Substitutions in a minibinder against a DUF86 domain-containing protein

The target was a DUF86 domain-containing protein with the sequence: MKVVESIMRFERHLNGALSLKDKNLSDYLVYNTIAMECFQAISSLIEIGEHVVAKNNMGFPSTYGEVFKLLYRNGAITKEEFDASLRLVFLRNLIAHEYYRIEEKELSEMIYLLEKMKKFVEKEKSSG

The starting minibinder was: DMKAALDHFTKFANYQMKDLKDVMSPEDIKEVKDNLKAMRKSLDKKDYKGLKYYFKRVVSILAKAQQEAMKRR

Predicted starting complex, target first:
Amino acid sequence: MKVVESIMRFERHLNGALSLKDKNLSDYLVYNTIAMECFQAISSLIEIGEHVVAKNNMGFPSTYGEVFKLLYRNGAITKEEFDASLRLVFLRNLIAHEYYRIEEKELSEMIYLLEKMKKFVEKEKSSG
Amino acid sequence: DMKAALDHFTKFANYQMKDLKDVMSPEDIKEVKDNLKAMRKSLDKKDYKGLKYYFKRVVSILAKAQQEAMKRR
């Protein structure tokens, strides 16, 4: 049940970002709302990753990056998904520490990388 | 366009408060709601400095709550 809530939040926030991405990004609210939607989508992705690591006894990660390292080492995600997740974790931390410094290029990158992680999320949705 | 974006952000903030209720005090929730109202007043008056100020306060409170929620897992 708890992972289902994280999956729903991932989808909600990614869809929120997608619904705004074609609006005028020079609009302060549009730009920063997309950034916050991406931040929450990445946070939800981390929660899903943590669930999979715990459920399958893959170890005890001490950082968010280690969550995805364990998933990759255990074959739960591809190399491409691993690289995407590490970049997403970095960008999430950047938003958390440097509010409103994310560039338009990085917003587009986050959406693109989050979409790459959809297959991983869908796999967990199907297996419960 | 800015009115629609504020409606979206308001909905986002409401979902966040619901998701984070276990780590947000009643004071945090009230402050977020008060700042959302202030954002709408600022937009109505075309006070874009005020709009940005209140937006940052909402984001700060929600970000702190999210970090606390993740620590508790």
């Amino acid at each position: 049940m708890k992972v289902v809530e994280s999956i729903m939040r991932f989808e909600r926030h990614l869809n929120g970002a997608l619904s705004l991405k074609d609006k005028n990004l020079s609009d302060y609210l549009v730009y920063n709302t997309i950034a916050m939607e991406c931040f929450q989508a990445i946070s939800s992705l981390i929660e899903i990753g943590e669930h999979v690591v715990a459920k399958n006894n893959m170890g005890f990660p001490s950082t968010y990056g280690e969550v995805f390292k364990l998933l990759y080492r255990n074959g739960a995600i591809t190399k491409e998904e691993f690289d995407a997740s590490l970049r997403l974790v970095f960008l999430r931390n950047l938003i958390a520490h440097e509010y409103y410094r994310i560039e338009e290029k990085e917003l587009s990158e986050m959406i693109y990388l989050l979409e790459k992680m959809k297959k991983f999320v869908e796999k967990e949705k199907s297996s419960g | 366009d800015m009115k629609a974006a504020l409606d979206h952000f308001t909905k986002f903030a409401n979902y966040q408060m619901k998701d984070l209720k276990d780590v947000m005090s009643p004071e945090d929730i009230k402050e977020v709601k008060d700042n959302l109202k202030a954002m709408r007043k600022s937009l109505d008056k075309k006070d874009y400095k005020g709009l940005k100020y209140y937006f940052k306060r909402v984001v700060s409170i929600l970000a702190k709550a999210q970090q606390e929620a993740m620590k508790r897992r």

All structures and outcomes described here were predicted computationally, and none has been tested in the laboratory.

In round 1, D1H/H8D/D19Y gave a large predicted loss against the starting design, which remained the template, the best design so far. In the binder's first helix, His8 had lain against target Gly16, Leu20 and Thr33 and hydrogen bonded to Glu37, while binder Asp19 had formed a salt bridge with target Arg12. Binder Asp1 had only grazed the target. The variant could not be placed reliably, but an acid facing Glu37 and the removal of a charge pair were both plausible costs.

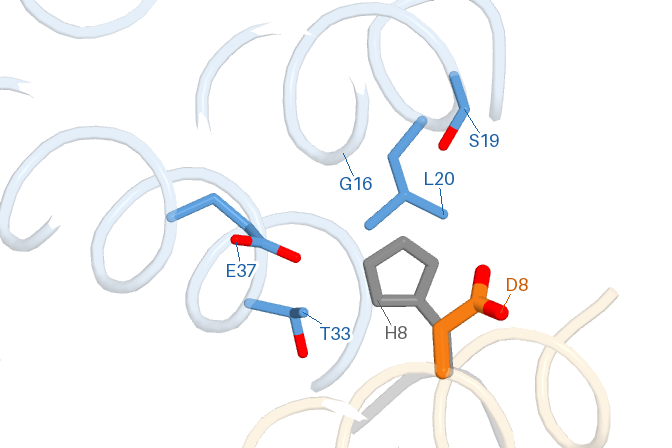
H8D laid onto the template's pose, with the old side chain in gray, the new one in orange, and target residues including Leu20, Thr33 and Glu37 in blue. These views use one predicted model apiece and draw its polar contacts as dashes; the text counts only contacts that most of the models share.

Round 2 tried Y15E/K56E, which left predicted binding essentially unchanged and was not kept. Binder Glu15 added a salt bridge to the contact that tyrosine had made with target Arg12, and Glu56, in the binder's third helix, hydrogen bonded to target Tyr99. These added polar contacts brought no net benefit, perhaps because water competed for them.

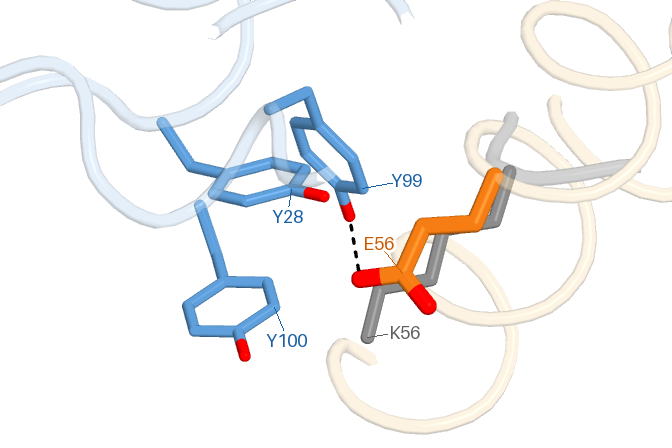
K56E beside target Tyr28, Tyr99 and Tyr100.

Q66L, in round 3, ranked worse than the template. Gln66 of the binder's third helix had rested against target Gln40, and no dependable pose emerged with leucine. A polar amide may have suited that neighbor better than a branched hydrocarbon.

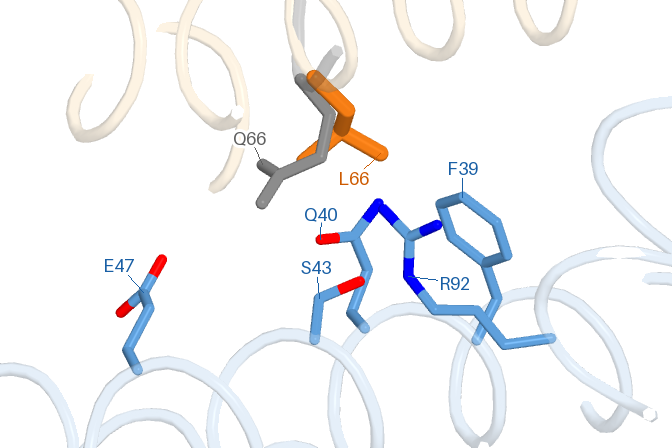
Q66L laid onto the template's pose, near target Phe39, Gln40 and Ser43.

In round 4, F9Y was expected to reduce affinity. Phe9 of the binder's first helix had packed against target Thr33, and the variant's position was uncertain. Tyrosine adds only a hydroxyl, so the site probably lacked either room or a partner for that group.

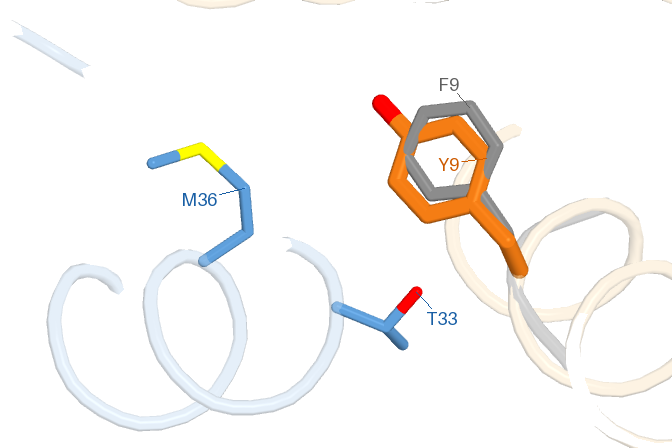
F9Y with target Thr33 and Met36.

Round 5 combined Q66L/M70F/R73Y, and predicted binding was greatly reduced. Near the binder's C terminus, Met70 had touched target Ile46 and Tyr64, and binder Arg73 had formed salt bridges with target Glu47 and Glu50. The new complex was too uncertain to interpret. Tyrosine cannot supply those salt bridges, which may have compounded the cost already seen with Q66L.

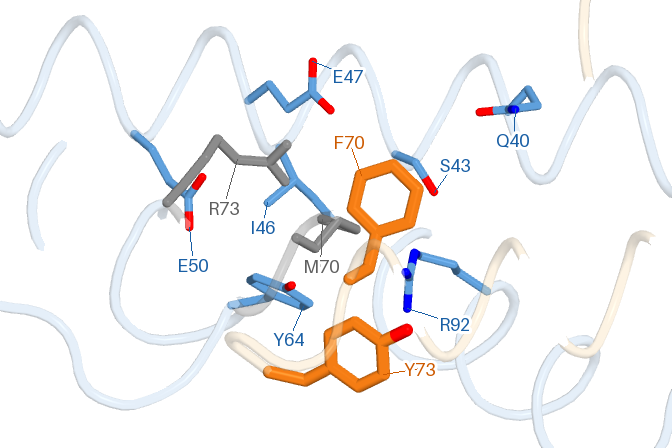
M70F and R73Y near target Ile46, Glu47, Glu50 and Tyr64.

L6Y/L51Y/F55W ranked far worse in round 6. Binder Leu51 and Phe55 had covered target Leu29, with Phe55 also reaching target Tyr28 and Asn32 and binder Leu6 lying at the fringe. The variant had no trustworthy pose. Enlarging all these side chains together may have overfilled the patch.

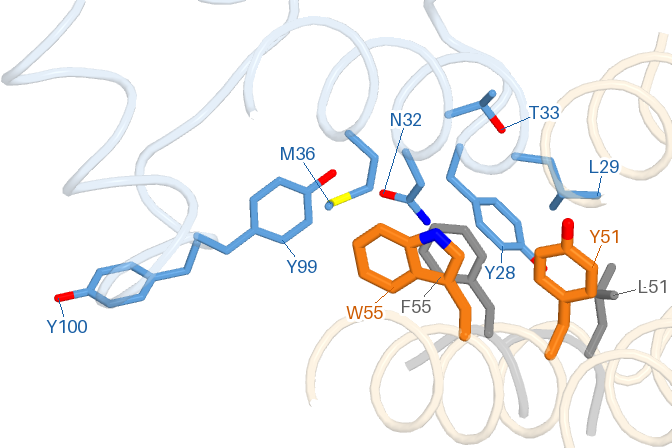
F55W and L51Y around target Tyr28, Leu29 and Asn32.

Round 7, Q66L/R73Q, produced a predicted loss. It replaced the binder glutamine next to target Gln40 and removed the positive charge facing target Glu47 and Glu50, leaving the binding mode unresolved. Since Q66L had also lost on its own, the share due to R73Q was unclear.

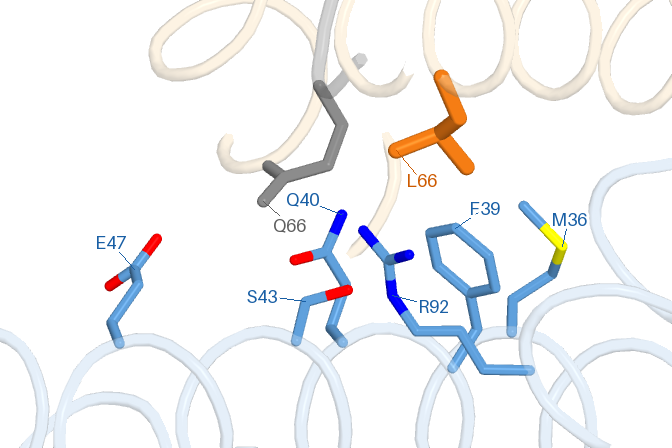
Q66L among target Met36, Phe39, Gln40 and Ser43.

With F12Q in round 8, predicted binding was reduced. Phe12, in the middle of the binder's first helix, had nestled among target His13, Met36, Glu37 and Gln40. The glutamine variant could not be positioned with confidence. Although most of those neighbors are polar, they apparently favored a broad ring to pack against over a flexible amide.

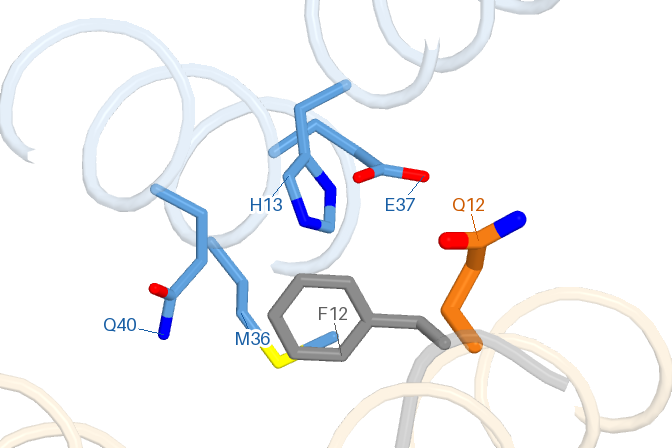
F12Q with target His13, Met36, Glu37 and Gln40.

Round 9 made the substitution A63L, which gave a large predicted gain and became the template. Ala63 in the binder's third helix had made no consistent contact, whereas leucine reached target Met36 and Phe39. Binder Gln66 also picked up target Phe39 and binder Met70 picked up target Ser43, although the salt bridge from binder Asp19 to target Arg12 disappeared. The likely source of the gain was burial of a hydrophobic surface that alanine had been too short to cover.

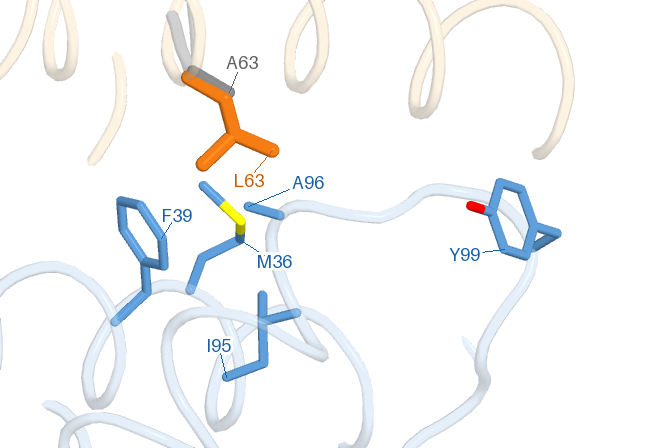
A63L with target Met36, Phe39, Ile95 and Tyr99.

In round 10, F9K/D19L/L51G was expected to reduce affinity sharply. Binder Phe9 and Leu51 had packed against target Thr33 and Leu29 respectively, while binder Asp19 now only brushed target Arg9. No reliable complex was obtained. Exchanging a ring for a charge and stripping away a leucine side chain probably cost packing, and glycine may also have weakened the helix.

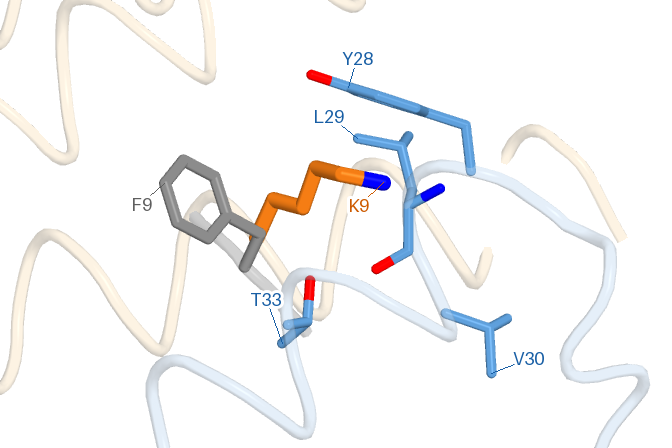
F9K laid onto the template's pose, near target Leu29, Val30 and Thr33.

M2Q/D19E/M70E ranked better in round 11, and all three substitutions were carried forward. Binder Glu19, longer than aspartate, formed a salt bridge with target Arg9. Binder Glu70 traded methionine's packing for a hydrogen bond to target Tyr64 and a salt bridge with target Arg92. Binder Gln2 still touched target Asp27 but gave up a backbone hydrogen bond to it and the contact with target Leu29, and binder Gln66 lost its packing against target Gln40. The new charge pairs plausibly drove the gain, though neither was tested alone.

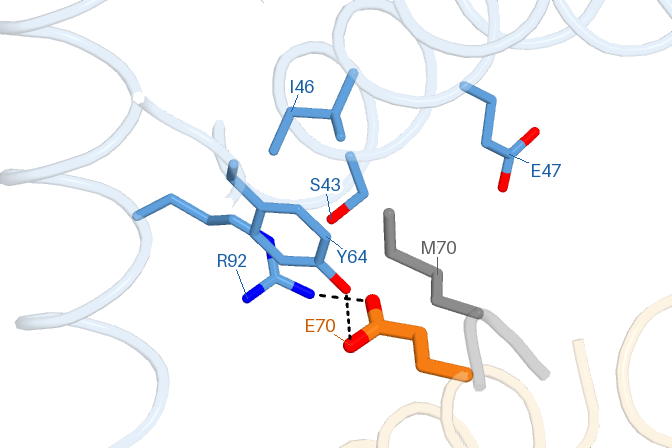
M70E with target Ser43, Ile46, Tyr64 and Arg92.

Round 12 introduced Q2H/H8Y/F55W, for a large predicted loss. Binder His2 scarcely reached the target, and binder Tyr8 lay against target Leu20 and Lys23 without histidine's hydrogen bond to Glu37. Binder Trp55 exchanged target Leu29 for Tyr100, and binder Phe9 came away from target Thr33. The bulky indole may have displaced this end of the interface, which would fit round 6, but its effect was not isolated.

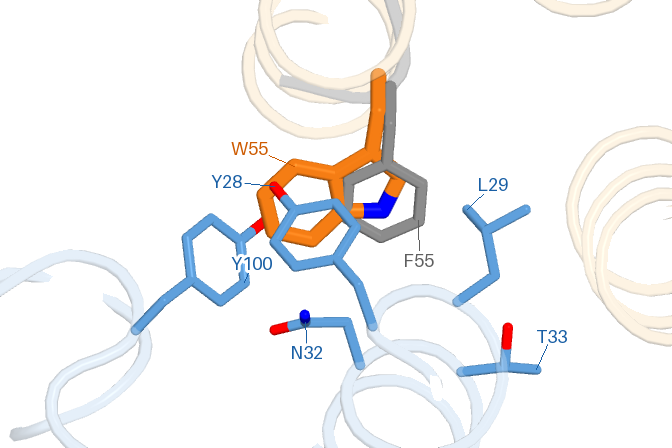
F55W with target Tyr28, Leu29, Asn32 and Tyr100.

Predicted binding was reduced by Q66N in round 13. Binder Asn66 kept the contact with target Phe39 and even hydrogen bonded to target Gln40, but binder Gln16 lost its hydrogen bond to target His13. The local contacts did not explain the loss. Together with Q66L, it suggested that both the length and the polarity of glutamine mattered.

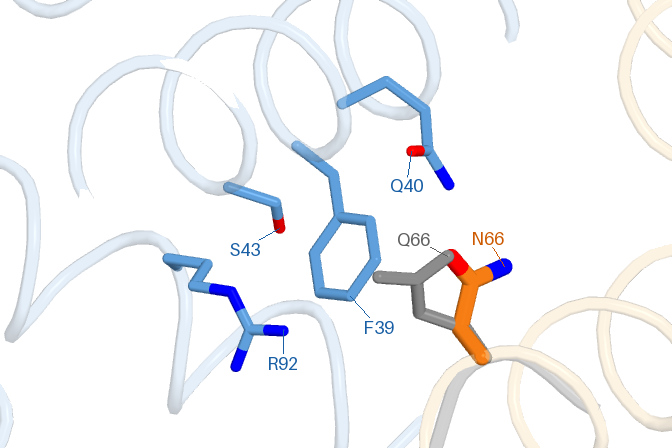
Q66N beside target Phe39, Gln40, Ser43 and Arg92.

In round 14, V59W ranked about level with the template and was not adopted. Val59 in the binder's third helix had touched target Met36, and tryptophan extended to Phe39 as well. However, binder Leu63 lost Met36, binder Gln66 lost Phe39, and binder Phe55 shifted from target Leu29 to Met36. The large ring seemed to redistribute packing more than add to it.

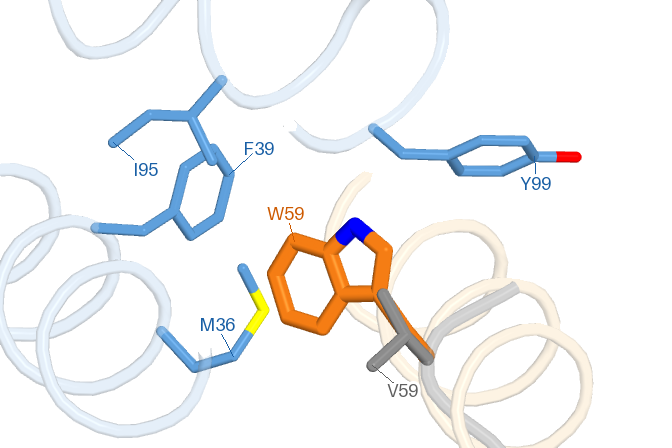
V59W with target Met36, Phe39, Ile95 and Tyr99.

Round 15 tested D1W/E19W/L63K and returned a predicted loss. Binder Trp1 found target Asp27, while binder Trp19 lay against target Glu5 and Arg9 in place of the salt bridge. Binder Lys63 still touched target Met36 and hydrogen bonded to the backbone of target Ile95, but both it and binder Gln66 left Phe39. Uncovering that target ring and losing the charge pair could each have contributed.

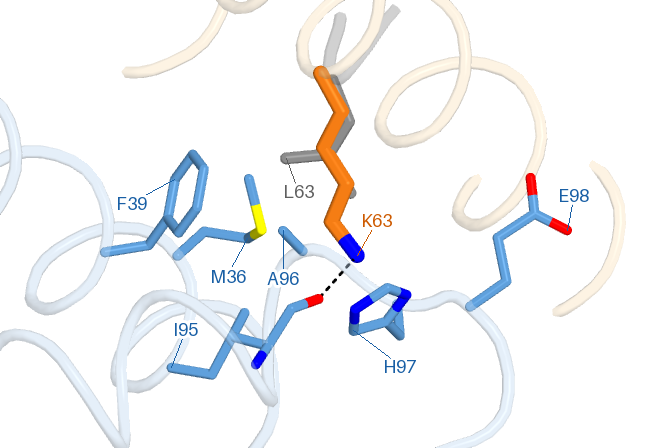
L63K with target Met36, Phe39 and Ile95.

Q2R/L51I/E70D, in round 16, made no appreciable difference to predicted binding, so the template stood. Binder Ile51 kept the contact with target Leu29, and binder Asp70 kept the bonds to target Tyr64 and Arg92, as might be expected of conservative substitutions. A new salt bridge between binder Arg2 and target Asp27 brought no evident advantage in this combination.

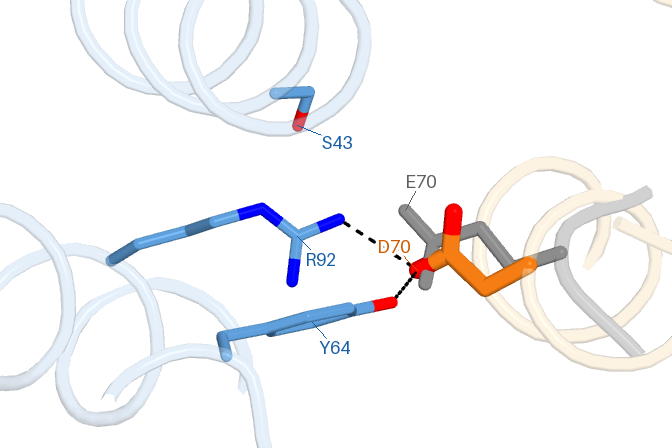
E70D with target Ser43, Tyr64 and Arg92.

Round 17 tried H8Y alone; predicted binding was about the same, and histidine was retained. Binder Tyr8 packed against target Leu20 and Thr33 and hydrogen bonded to target Glu37, much as histidine had. Either polar ring could apparently fill this role, so H8Y by itself did not account for the loss in round 12.

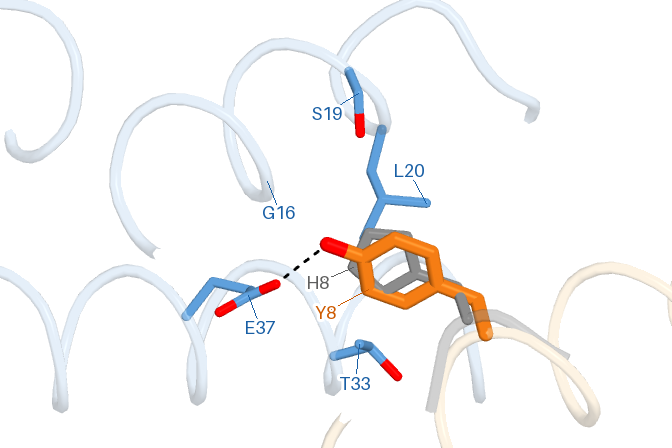
H8Y beside target Leu20, Thr33 and Glu37.

In round 18, A5L/F55M was expected to enhance affinity, and the pair entered the template. Leu5 in the binder's first helix kept alanine's contacts with target Leu29 and Val30 and extended to Lys23. Binder Met55 met target Tyr28, Leu29 and Asn32, as phenylalanine had. Elsewhere, binder Lys52 gained a backbone hydrogen bond with target Tyr28, binder Val59 reached target Tyr99, and binder Gln67 hydrogen bonded to target His97. Leucine may have added burial while the flexible methionine let the third helix settle, but their contributions were not separated.

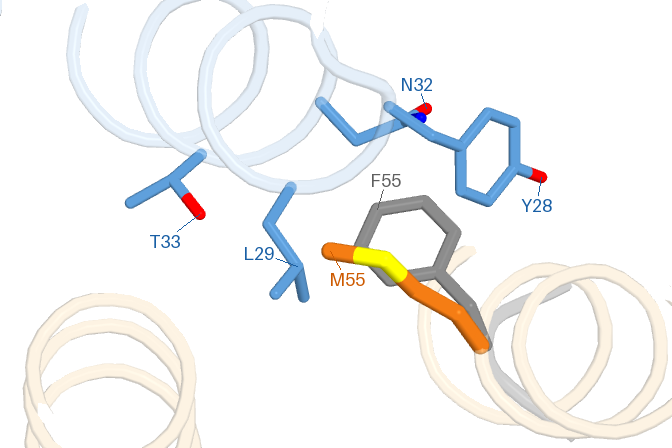
F55M with target Tyr28, Leu29, Asn32 and Thr33.

Q2H/F9N ranked far worse in round 19 and was discarded. Binder His2 hydrogen bonded to target Asp27, which glutamine had only skimmed, and binder Asn9 hydrogen bonded to target Thr33. Meanwhile, binder Leu6 lost target Leu29, and binder Lys52 lost its backbone hydrogen bond with target Tyr28. A small amide was probably a poor replacement for the phenyl ring, in line with the other substitutions at position 9, although a cost from His2 could not be excluded.

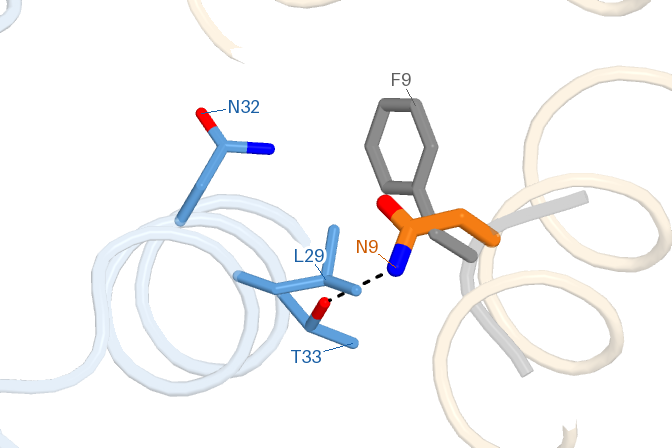
F9N with target Leu29, Asn32 and Thr33.

The best design overall came from round 18. It carried M2Q/A5L/D19E/F55M/A63L/M70E, ranked far better than the starting design and had a confidently predicted interface. Its sequence was: DQKALLDHFTKFANYQMKELKDVMSPEDIKEVKDNLKAMRKSLDKKDYKGLKYYMKRVVSILLKAQQEAEKRR

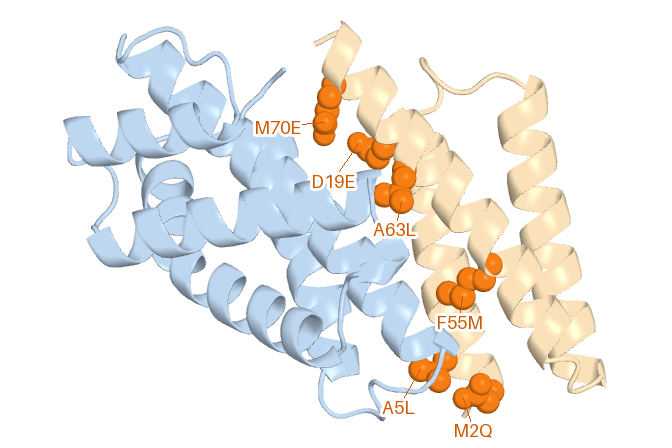
The whole final complex, with the target in pale blue, the binder in pale orange and the side chains that differ from the start as orange spheres.

Taken together, the predictions favored a binder whose first and third helices presented a well-fitted hydrophobic face. The clearest single gain came from leucine at binder position 63, which in the final design covered target Met36, Phe39, Ile95 and Tyr99. Phenylalanine was preferred at binder position 9, against target Thr33, and at position 12, among target His13, Met36, Glu37 and Gln40. Around target Leu29, the favored set was medium-sized and nonpolar: binder Leu5, Leu6, Leu51 and Met55. Valine was sufficient at binder position 59.

Around that core, the predictions favored polar side chains matched to their partners. These were histidine or tyrosine at binder position 8 for target Glu37, glutamine at 66 beside target Phe39, glutamate at 19 for target Arg9, and either acid at 70 for target Tyr64 and Arg92. Binder Arg73 remained paired with target Glu47 and Glu50. Support for these charged positions came only from combined substitutions. The predictions disfavored polar replacements for binder Phe9 or Phe12, leucine or asparagine at 66, and combinations that put tryptophan at 55, tyrosine or glycine at 51, or lysine at 63. An extra hydrogen bond or salt bridge was often not enough to improve a design, particularly when existing packing was lost along with it.